The target is a PPPDE domain-containing protein from Aspergillaceae, possibly a single domain of it.

Target sequence: MDTNASTLLAYDISVNVYGRGDAALGDGPSHMGIAIYELGSSTCEMYHIRNPKDTDFIYDPRPQPMEDPVLRGRCELAIFSSQQKELVTRAVSKFGGDASNIPEYGVGNCQNWVENVIMMLERGGFVGRGEGAFWHGMINKSADFMRDRCIASG

Starting nanobody (VHH), numbered sequentially along the chain: QVQLVETGGGLVQAGGSLRLSCVASGGDFDLNFVGWFRQAPGKERDFVAGIRWDDGTTYYQDSVKGRFTISRDNAKNTVYLQMNSLKPEDTAVYYCKALIRLLGSPRGPVTVWGRGTLVTVSS

A model of the two together, with the target as the first chain:
Amino acid sequence: MDTNASTLLAYDISVNVYGRGDAALGDGPSHMGIAIYELGSSTCEMYHIRNPKDTDFIYDPRPQPMEDPVLRGRCELAIFSSQQKELVTRAVSKFGGDASNIPEYGVGNCQNWVENVIMMLERGGFVGRGEGAFWHGMINKSADFMRDRCIASG
Amino acid sequence: QVQLVETGGGLVQAGGSLRLSCVASGGDFDLNFVGWFRQAPGKERDFVAGIRWDDGTTYYQDSVKGRFTISRDNAKNTVYLQMNSLKPEDTAVYYCKALIRLLGSPRGPVTVWGRGTLVTVSS
């Protein structure tokens, strides 16, 4: 009898950074989200907050293409098994579904929310020690600054 | 700086075999994950096979399962891709990718890509 135990899927969790986000060039902050995807997929599940009407943020998880003209950085955090991915997805969904975790518009933004997700994942042992502090330091940096610290030029 | 160097590409007849190597070197680092990706002309880069460094778990795209085998030599920071029963649709530039942790630097994983090695499978 055939079993699916031999079909192990690998999942990636990353921080996706959209837009240049360079204050010295007059930009506002980049948009940021947590992406979870099977390796090789053309799409990801994006976990982020948005303010589509320039009002309070909403939690708005959604599928997104892996390719995007304004994607300036994808900073990988970990590679998960299917079991780990299910646990992480559940944890992120619980975090996002709790409105108390959404910053007030004008006080914090999507990057603060992403940092807090990463801190929660770090406490759960799903991402490496120090990731929360690292992403705290990335808040309001340009997308290039962030990318240069998580993707080596080769 | 950490580099990945792929070797072993070339021209081969359908049904033949090739073995790719990817050597990670340059600095103090631990490997977390190493994988092979491929890109055919006009197409997006696709996952082929990967290995987690902590427990050796391997992953394969369905289209290569049973034909390709990923393996490693921990002492040499080297990953191999044995490609058997090659088909013309396997023609692509094959890239090695690693997720690493740099020792003695701020935490957080770093992604490294190799420059790629061309595999051409003729009918």
């Amino acid at each position: 009898m055939d079993t699916n135990a031999s079909t192990l899927l690998a999942y990636d969790i990353s921080v996706n950074v959209y837009g240049r986000g360079d204050a010295a060039l007059g930009d506002g902050p980049s948009h940021m989200g947590i992406a979870i995807y099977e390796l090789g997929s053309s799409t990801c599940e994006m976990y982020h907050i948005r303010n589509p009407k320039d009002t309070d943020f909403i939690y708005d998880p959604r599928p997104q293409p892996m390719e995007d003209p304004v994607l300036r950085g994808r900073c990988e955090l970990a590679i998960f098994s299917s079991q780990q991915k299910e646990l992480v997805t559940r944890a992120v969904s619980k975090f996002g579904g709790d409105a108390s975790n959404i910053p007030e518009y004008g006080v914090g933004n999507c990057q603060n929310w992403v940092e807090n997700v990463i801190m929660m994942l770090e406490r759960g042992g799903f991402v490496g020690r120090g990731e929360g502090a690292f992403w705290h330091g990335m808040i309001n940096k340009s997308a290039d600054f962030m990318r240069d610290r998580c993707i080596a030029s080769g | 700086q950490v580099q990945l160097v792929e070797t072993g590409g070339g021209l081969v007849q359908a049904g033949g075999s090739l073995r790719l190597s990817c050597v990670a070197s340059g600095g103090d680092f631990d490997l977390n994950f190493v994988g092979w990706f491929r890109q055919a002309p006009g197409k997006e880069r696709d996952f082929v096979a990967g290995i987690r460094w902590d427990d050796g778990t391997t992953y394969y795209q369905d289209s290569v399962k049973g034909r390709f085998t990923i393996s490693r030599d921990n002492a040499k920071n080297t990953v191999y891709l044995q490609m058997n029963s090659l088909k013309p649709e396997d023609t692509a530039v094959y890239y090695c990718k690693a997720l690493i942790r740099l020792l003695g630097s701020p935490r957080g994983p770093v992604t490294v890509w190799g420059r790629g090695t061309l595999v051409t499978v003729s009918s």

Binding changes reflect how a structure prediction model rates each variant's interface, so structures and outcomes alike are computed, not measured.

## Trial 1: R107E+P109Y

The starting nanobody is the first template, the running best on which edits are made. What does R107E+P109Y in its CDR3 do?

The predicted effect is strongly negative, and the template stays. Binder P109 rests against L77 on a target strand, while R107 only grazes the target's helical F134. The variant has no reliable pose, so its contacts are unknown. Tyrosine may be too large for the space beside L77, but the charge reversal at 107 could also be responsible.

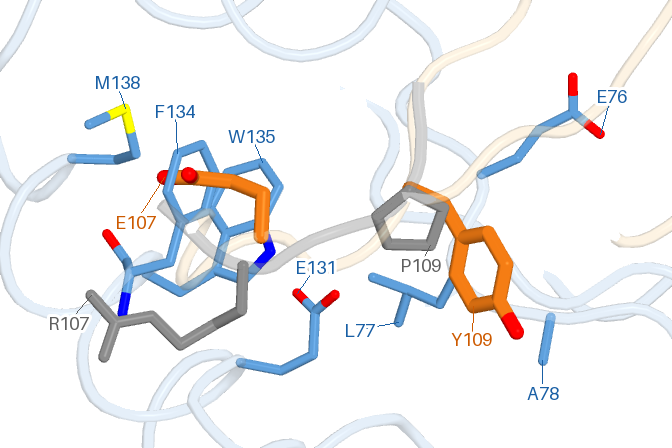
R107E+P109Y laid onto the template's pose near target L77, E131 and F134, with old side chains gray, new ones orange and target residues blue. Here and below, any dashes link polar atoms that lie close in one sampled model; the discussion ignores those that don't recur across predictions.

## Trial 2: Y59V+T111R

How does the nanobody fare with Y59V+T111R, one edit in CDR2 and one in CDR3?

It is far less likely to bind, by the model, and both edits are dropped. Binder Y59 lies against target L8, L9 and A10. Binder T111 hydrogen-bonds to target E76 and pairs backbone to backbone with target C150 and A152. The model cannot place the variant with confidence. Valine offers much less surface than an aromatic ring, and arginine, though opposite in charge to E76, may be too long here. Either could explain the loss.

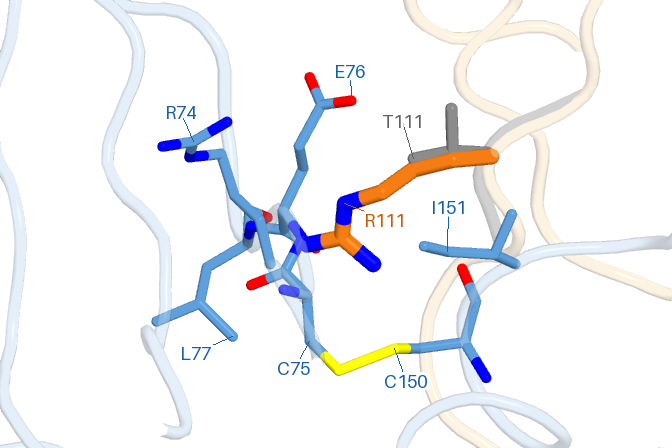
T111R laid onto the template's pose near target E76, C150 and I151.

## Trial 3: P109A

What happens when P109A alone is made in CDR3?

The edit is predicted to strengthen binding, and this variant becomes the template. Binder A109 keeps the proline's contact with target L77 and adds a backbone hydrogen bond to E131, on a target helix. Proline's ring ties up its backbone nitrogen, whereas alanine has a free NH to donate. That likely explains the gain: the backbone can reach the acid while a methyl group still meets the leucine.

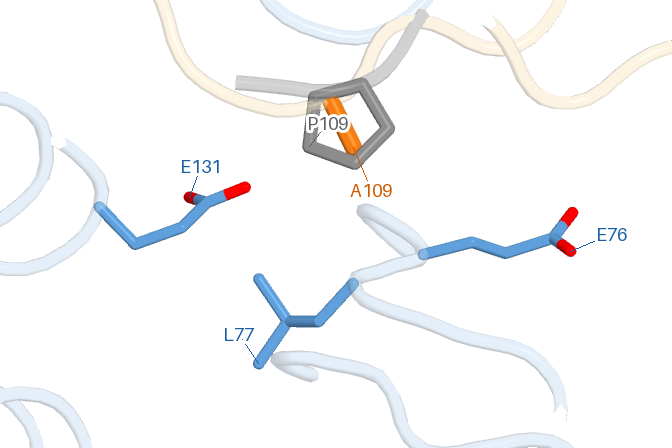
P109A beside target E76, L77 and E131.

## Trial 4: R52D+T57N

Does R52D+T57N in CDR2 help or hurt?

The pair is predicted to weaken binding greatly and is set aside. In the template, binder R52 hydrogen-bonds to the target's helical Q84, and binder T57 brushes target L8. No dependable pose emerges for the variant. Aspartate is much shorter than arginine and opposite in charge, so it may fail to find a partner, although a contribution from T57N cannot be excluded.

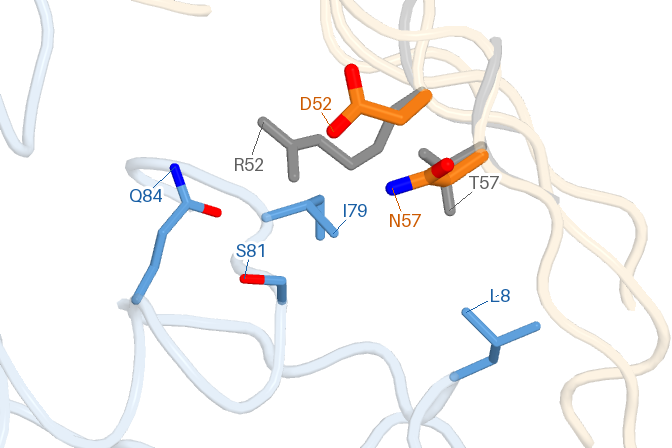
R52D+T57N laid onto the template's pose near target L8, I79, S81 and Q84.

## Trial 5: G108E

What follows from G108E, which adds an acidic side chain to CDR3?

By the model, binding becomes much less likely, so glycine stays. Binder G108 lightly touches target E131 and F134. E108 makes no consistent target contact, the nanobody shifts position, and binder L99 loses its packing against target E76. A new acid near E131 may be repelled, or the loop may need a backbone shape that glycine adopts most easily.

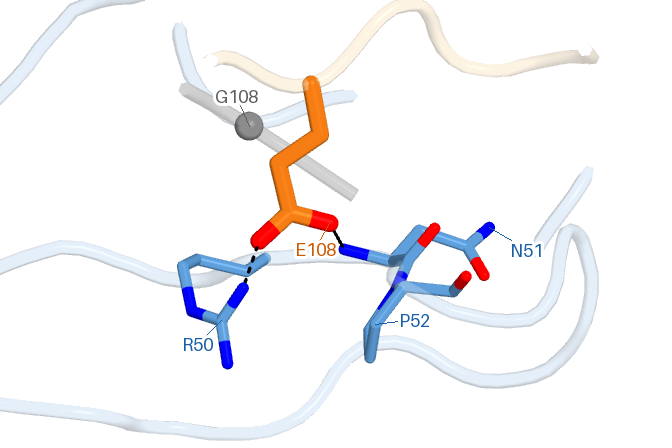
G108E, with the old binder laid onto the new pose, and target R50, N51 and P52 drawn.

## Trial 6: L99I+A109G

How do two modest CDR3 edits, L99I+A109G, affect the design?

Their predicted effect is negative and large, and neither is kept. Binder L99 packs against target E76 and A78, whereas I99 meets I79 on the same strand instead. Binder G109 retains the backbone bond to target E131 but no longer touches L77. Elsewhere, binder F33 loses contact with target L39. The E131 bond is thus not enough here. The nonpolar fit seems to matter too, though the loss cannot be divided between the altered branching at 99 and the missing methyl at 109.

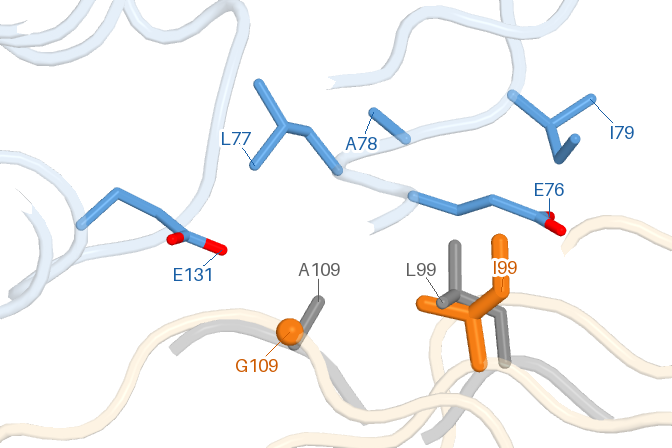
L99I+A109G beside target E76, L77, A78, I79 and E131.

## Trial 7: T111H

What is the effect of T111H in CDR3?

Predicted binding weakens sharply, and the template is unchanged. Binder H111 preserves the backbone pairing with target C150 and A152, adds a hydrogen bond to the C150 backbone and packs against target I151. What disappears is the threonine's hydrogen bond to target E76. The new contacts evidently do not compensate, which suggests that a small hydroxyl side chain facing E76 suits this spot better than a ring.

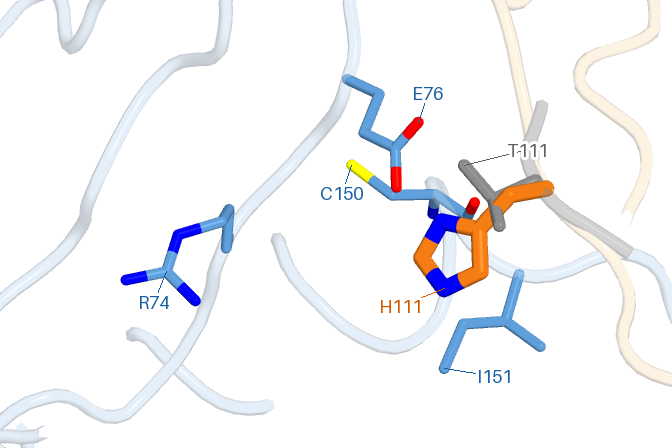
T111H beside target R74, E76, C150 and I151.

## Trial 8: R52Q+R107Q

What comes of R52Q+R107Q, which replaces arginines in CDR2 and CDR3 with glutamine?

This variant is more likely to bind, by the model, and takes over as the template, with P109A carried along. Binder residue 52 trades its hydrogen bond to target Q84 for one to the backbone of target I79. Binder R107, which in the previous template bonds to the backbone of target R149, gives way to a glutamine that merely skims F134. Meanwhile, binder Y59 gains both packing against target S81 and a hydrogen bond to its backbone.

A neutral amide is well suited to a strand's exposed backbone, and the shorter residue at 52 may let CDR2 settle closer. Since the edits arrive together, neither can take the credit alone.

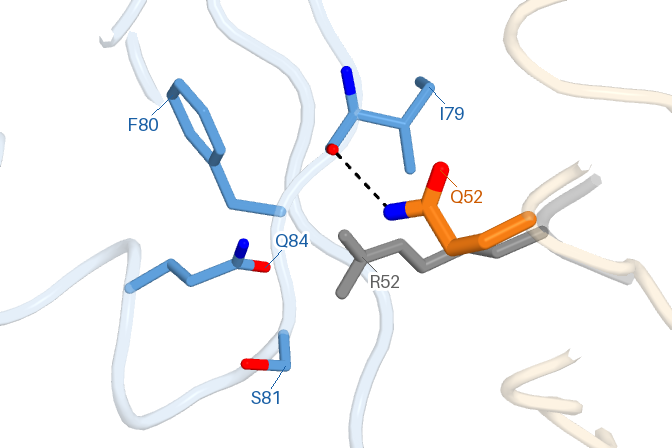
R52Q beside target I79, F80, S81 and Q84.

## Trial 9: R101Y

How does the new template respond to R101Y in CDR3?

The model predicts much weaker binding, so arginine remains. Binder R101 has only glancing contacts with target L77, G128, R129 and E131, yet with tyrosine there is no trustworthy pose. Those contacts do not explain so large a loss. The positive charge may complement E131, or arginine may help shape the loop.

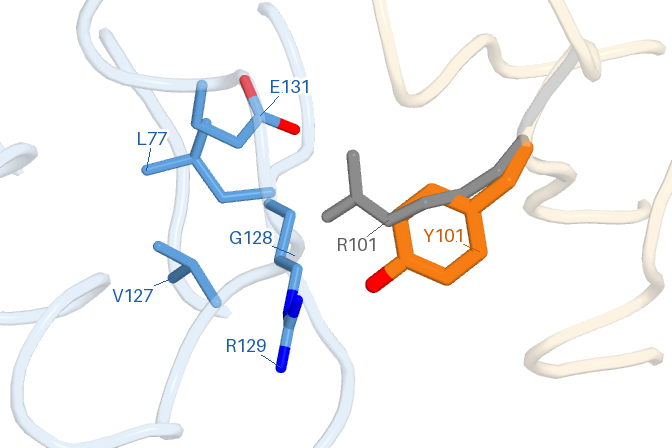
R101Y laid onto the template's pose near target L77, G128, R129 and E131.

## Trial 10: L99K+A109K

What if L99K+A109K puts two lysines into CDR3?

The variant is far less likely to bind in the model and is discarded. Binder L99 packs against target E76 and A78, and binder A109 touches target L77 while its backbone bonds to E131. The lysine variant cannot be confidently placed. Although both positions lie near target acids, their side chains serve for packing, and a long, charged residue may be hard to bury at either.

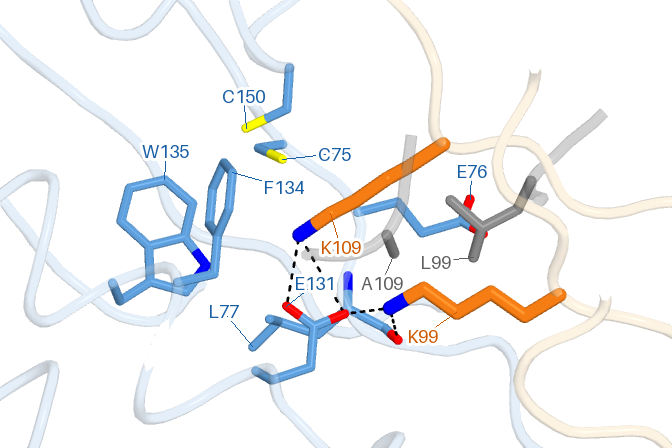
L99K+A109K near target E76, L77, E131 and F134.

## Trial 11: P106E

Which way does P106E in CDR3 move the prediction?

The predicted effect is heavily negative, and proline is retained. Binder P106 only just reaches target F134, and the glutamate variant yields no convincing pose. So slight a contact cannot account for the result. Proline may hold the loop in a useful shape, or an added acid may be unwelcome near the helix bearing target E131.

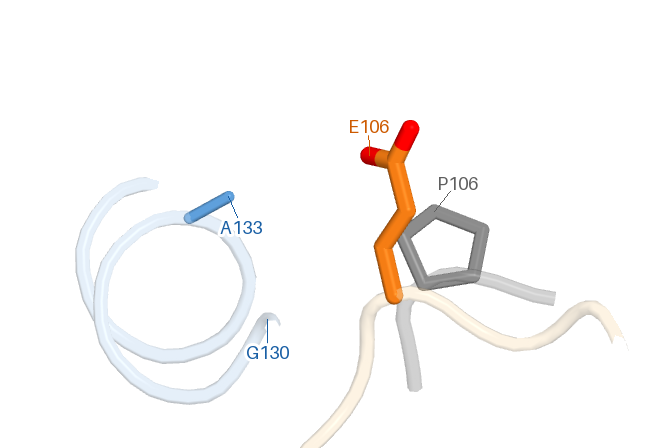
P106E laid onto the template's pose near target G130 and A133.

## Trial 12: Y59R+P106L

Where does Y59R+P106L, spanning CDR2 and CDR3, leave the design?

It leaves the design much less likely to bind, by the model, and the template stands. Binder R59 still packs against target A10 and S81 but loses the tyrosine's contacts with L8 and L9 and its bond to the S81 backbone. Binder L106 grazes target G130 and A133 instead of F134. A like-charge approach between binder E44 and target E67 also disappears, without rescuing the variant. The reduced contact at 59 is a plausible cause, as is the loss of proline's rigidity at 106.

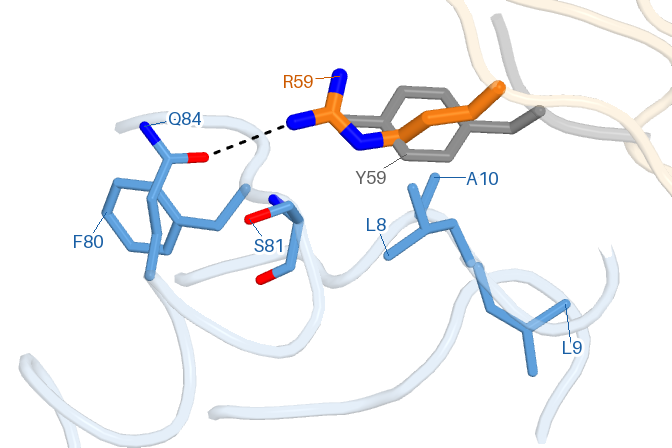
Y59R beside target L8, L9, A10 and S81.

## Trial 13: Y59Q

What does Y59Q do by itself in CDR2?

It is predicted to weaken binding severely and is not carried forward. Binder Y59 spans target L8, L9, A10 and S81 and hydrogen-bonds to the S81 backbone. With glutamine, the model settles on no reliable arrangement. This single edit isolates the tyrosine's importance. Glutamine can form hydrogen bonds but lacks a broad ring, suggesting that this patch needs nonpolar surface as well as a polar tip.

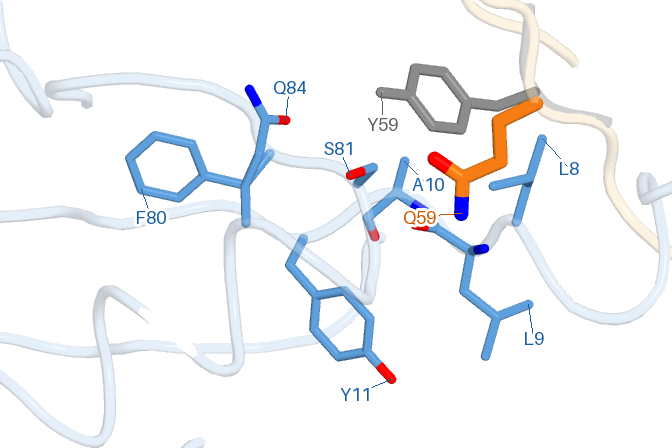
Y59Q laid onto the template's pose near target L8, L9, A10 and S81.

## Trial 14: F33H

How does F33H, an exchange of one ring for another in CDR1, turn out?

Binding is much less likely according to the model, so phenylalanine stays. Binder F33 sits against L39 in a target loop and I79 on a target strand. The histidine variant has no credible pose. Both partners are purely hydrocarbon side chains, which probably favor phenylalanine over a smaller, polar ring whose nitrogens need hydrogen-bond partners.

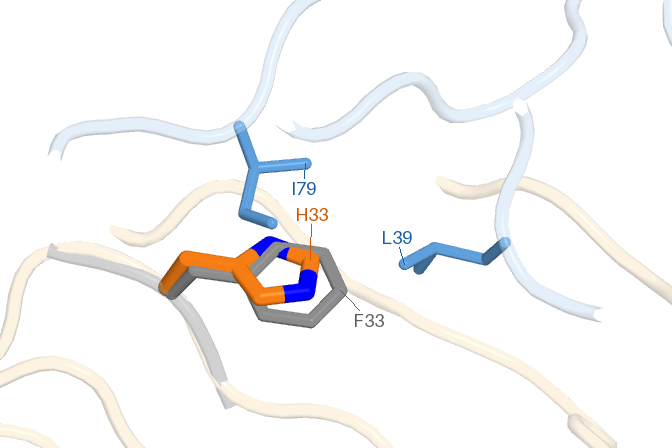
F33H laid onto the template's pose near target L39 and I79.

## Trial 15: T58S+Y59H

What results from the neighboring CDR2 edits T58S+Y59H?

A large negative effect is predicted, and the pair is dropped. Binder T58 has no lasting target contact, while Y59 covers target L8 to A10 and S81. The variant's pose is too uncertain to read. Histidine may lack the reach to cover that patch and bond to the S81 backbone. This fits the other replacements at 59, though T58S is not tested separately.

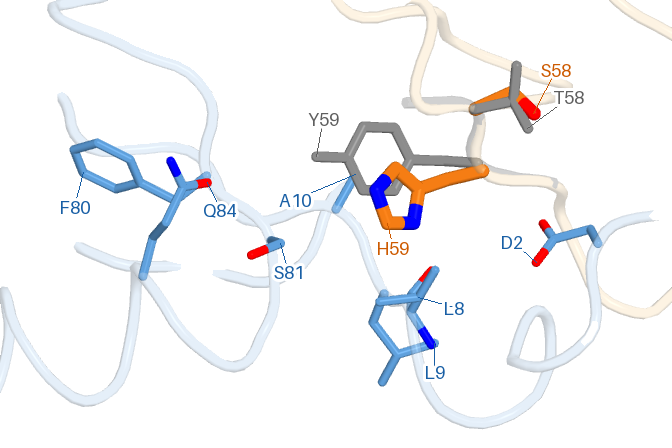
T58S+Y59H laid onto the template's pose near target L8, L9, A10 and S81.

## Trial 16: F33T+T111D

How does F33T+T111D, in CDR1 and CDR3, compare with the template?

Its predicted binding is far weaker, and the template is kept. No secure pose is found, but each edit has a plausible cost. Threonine at binder position 33 offers little surface to target L39 and I79. Aspartate at 111 replaces the hydroxyl that bonds to target E76 with a charge likely to repel it.

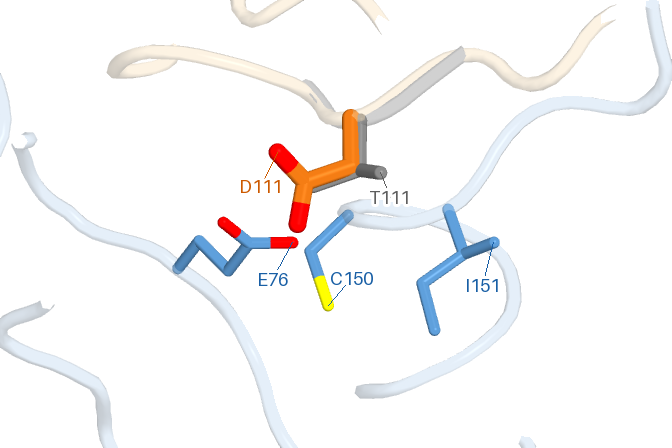
T111D laid onto the template's pose near target E76, C150 and I151.

## Trial 17: L99Y+V110L

What happens when L99Y+V110L enlarges two CDR3 side chains?

The model makes binding far less likely, and neither edit is adopted. Binder L99 fits against target E76 and A78, and binder V110 against target A152. The variant cannot be positioned with any certainty. Extra bulk at either site could push CDR3 away and disturb the backbone pairing at neighboring T111.

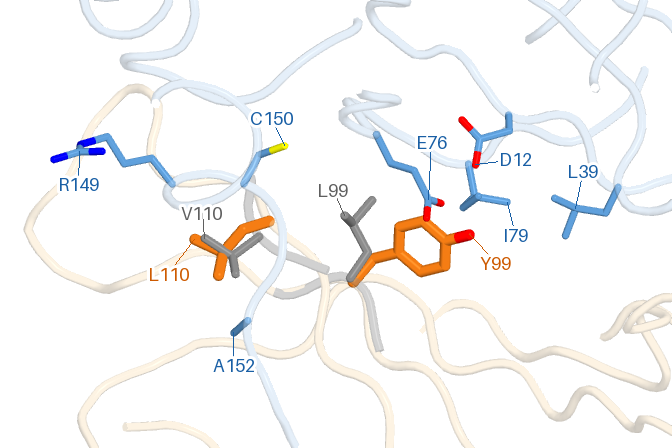
L99Y+V110L laid onto the template's pose near target E76, I79, C150 and A152.

## What the target wants

The best design is the template from trial 8, carrying R52Q+R107Q+P109A. It has a confidently modelled interface and is predicted to be far more likely to bind than the starting nanobody.

Final sequence: QVQLVETGGGLVQAGGSLRLSCVASGGDFDLNFVGWFRQAPGKERDFVAGIQWDDGTTYYQDSVKGRFTISRDNAKNTVYLQMNSLKPEDTAVYYCKALIRLLGSPQGAVTVWGRGTLVTVSS

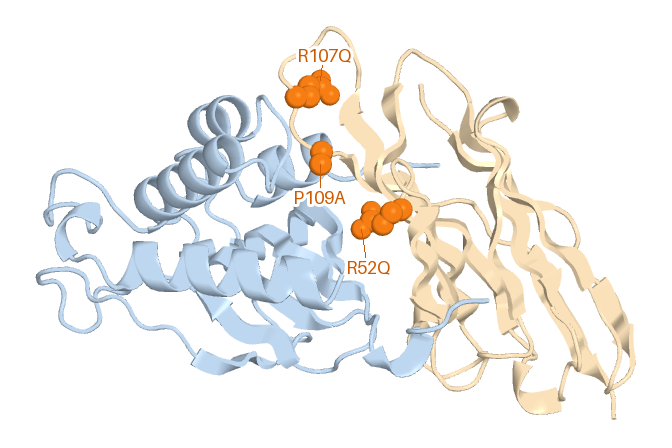
The whole final complex, with the target pale blue, the binder pale orange and the side chains that differ from the start as orange spheres.

The predictions favor a binder that fits closely along the target strand from E76 to S81. In CDR1 and CDR2, that means hydrophobic F33 against target L39 and I79, and Y59 covering target L8 to A10 while bonding to the S81 backbone. Neutral Q52 bonds to the target's I79 backbone and is favored in combination with Q107.

In CDR3, the predictions favor small A109, with a methyl for target L77 and a free backbone NH for E131. They also favor T111, whose hydroxyl meets target E76 while its backbone pairs with C150 and A152. Binder L99 and V110 supply compact nonpolar packing, though they are only ever edited alongside other residues. The binder's K97 salt bridge to target E76 and its F47 packing against target L39 persist but are untested.

The predictions disfavor smaller or more polar replacements for the binder's aromatics at 33 and 59, a ring at 111, and acids at 106 or 108. They also favor leaving binder R101, P106 and G108 in place, since each proves sensitive to an edit despite making little contact with the target.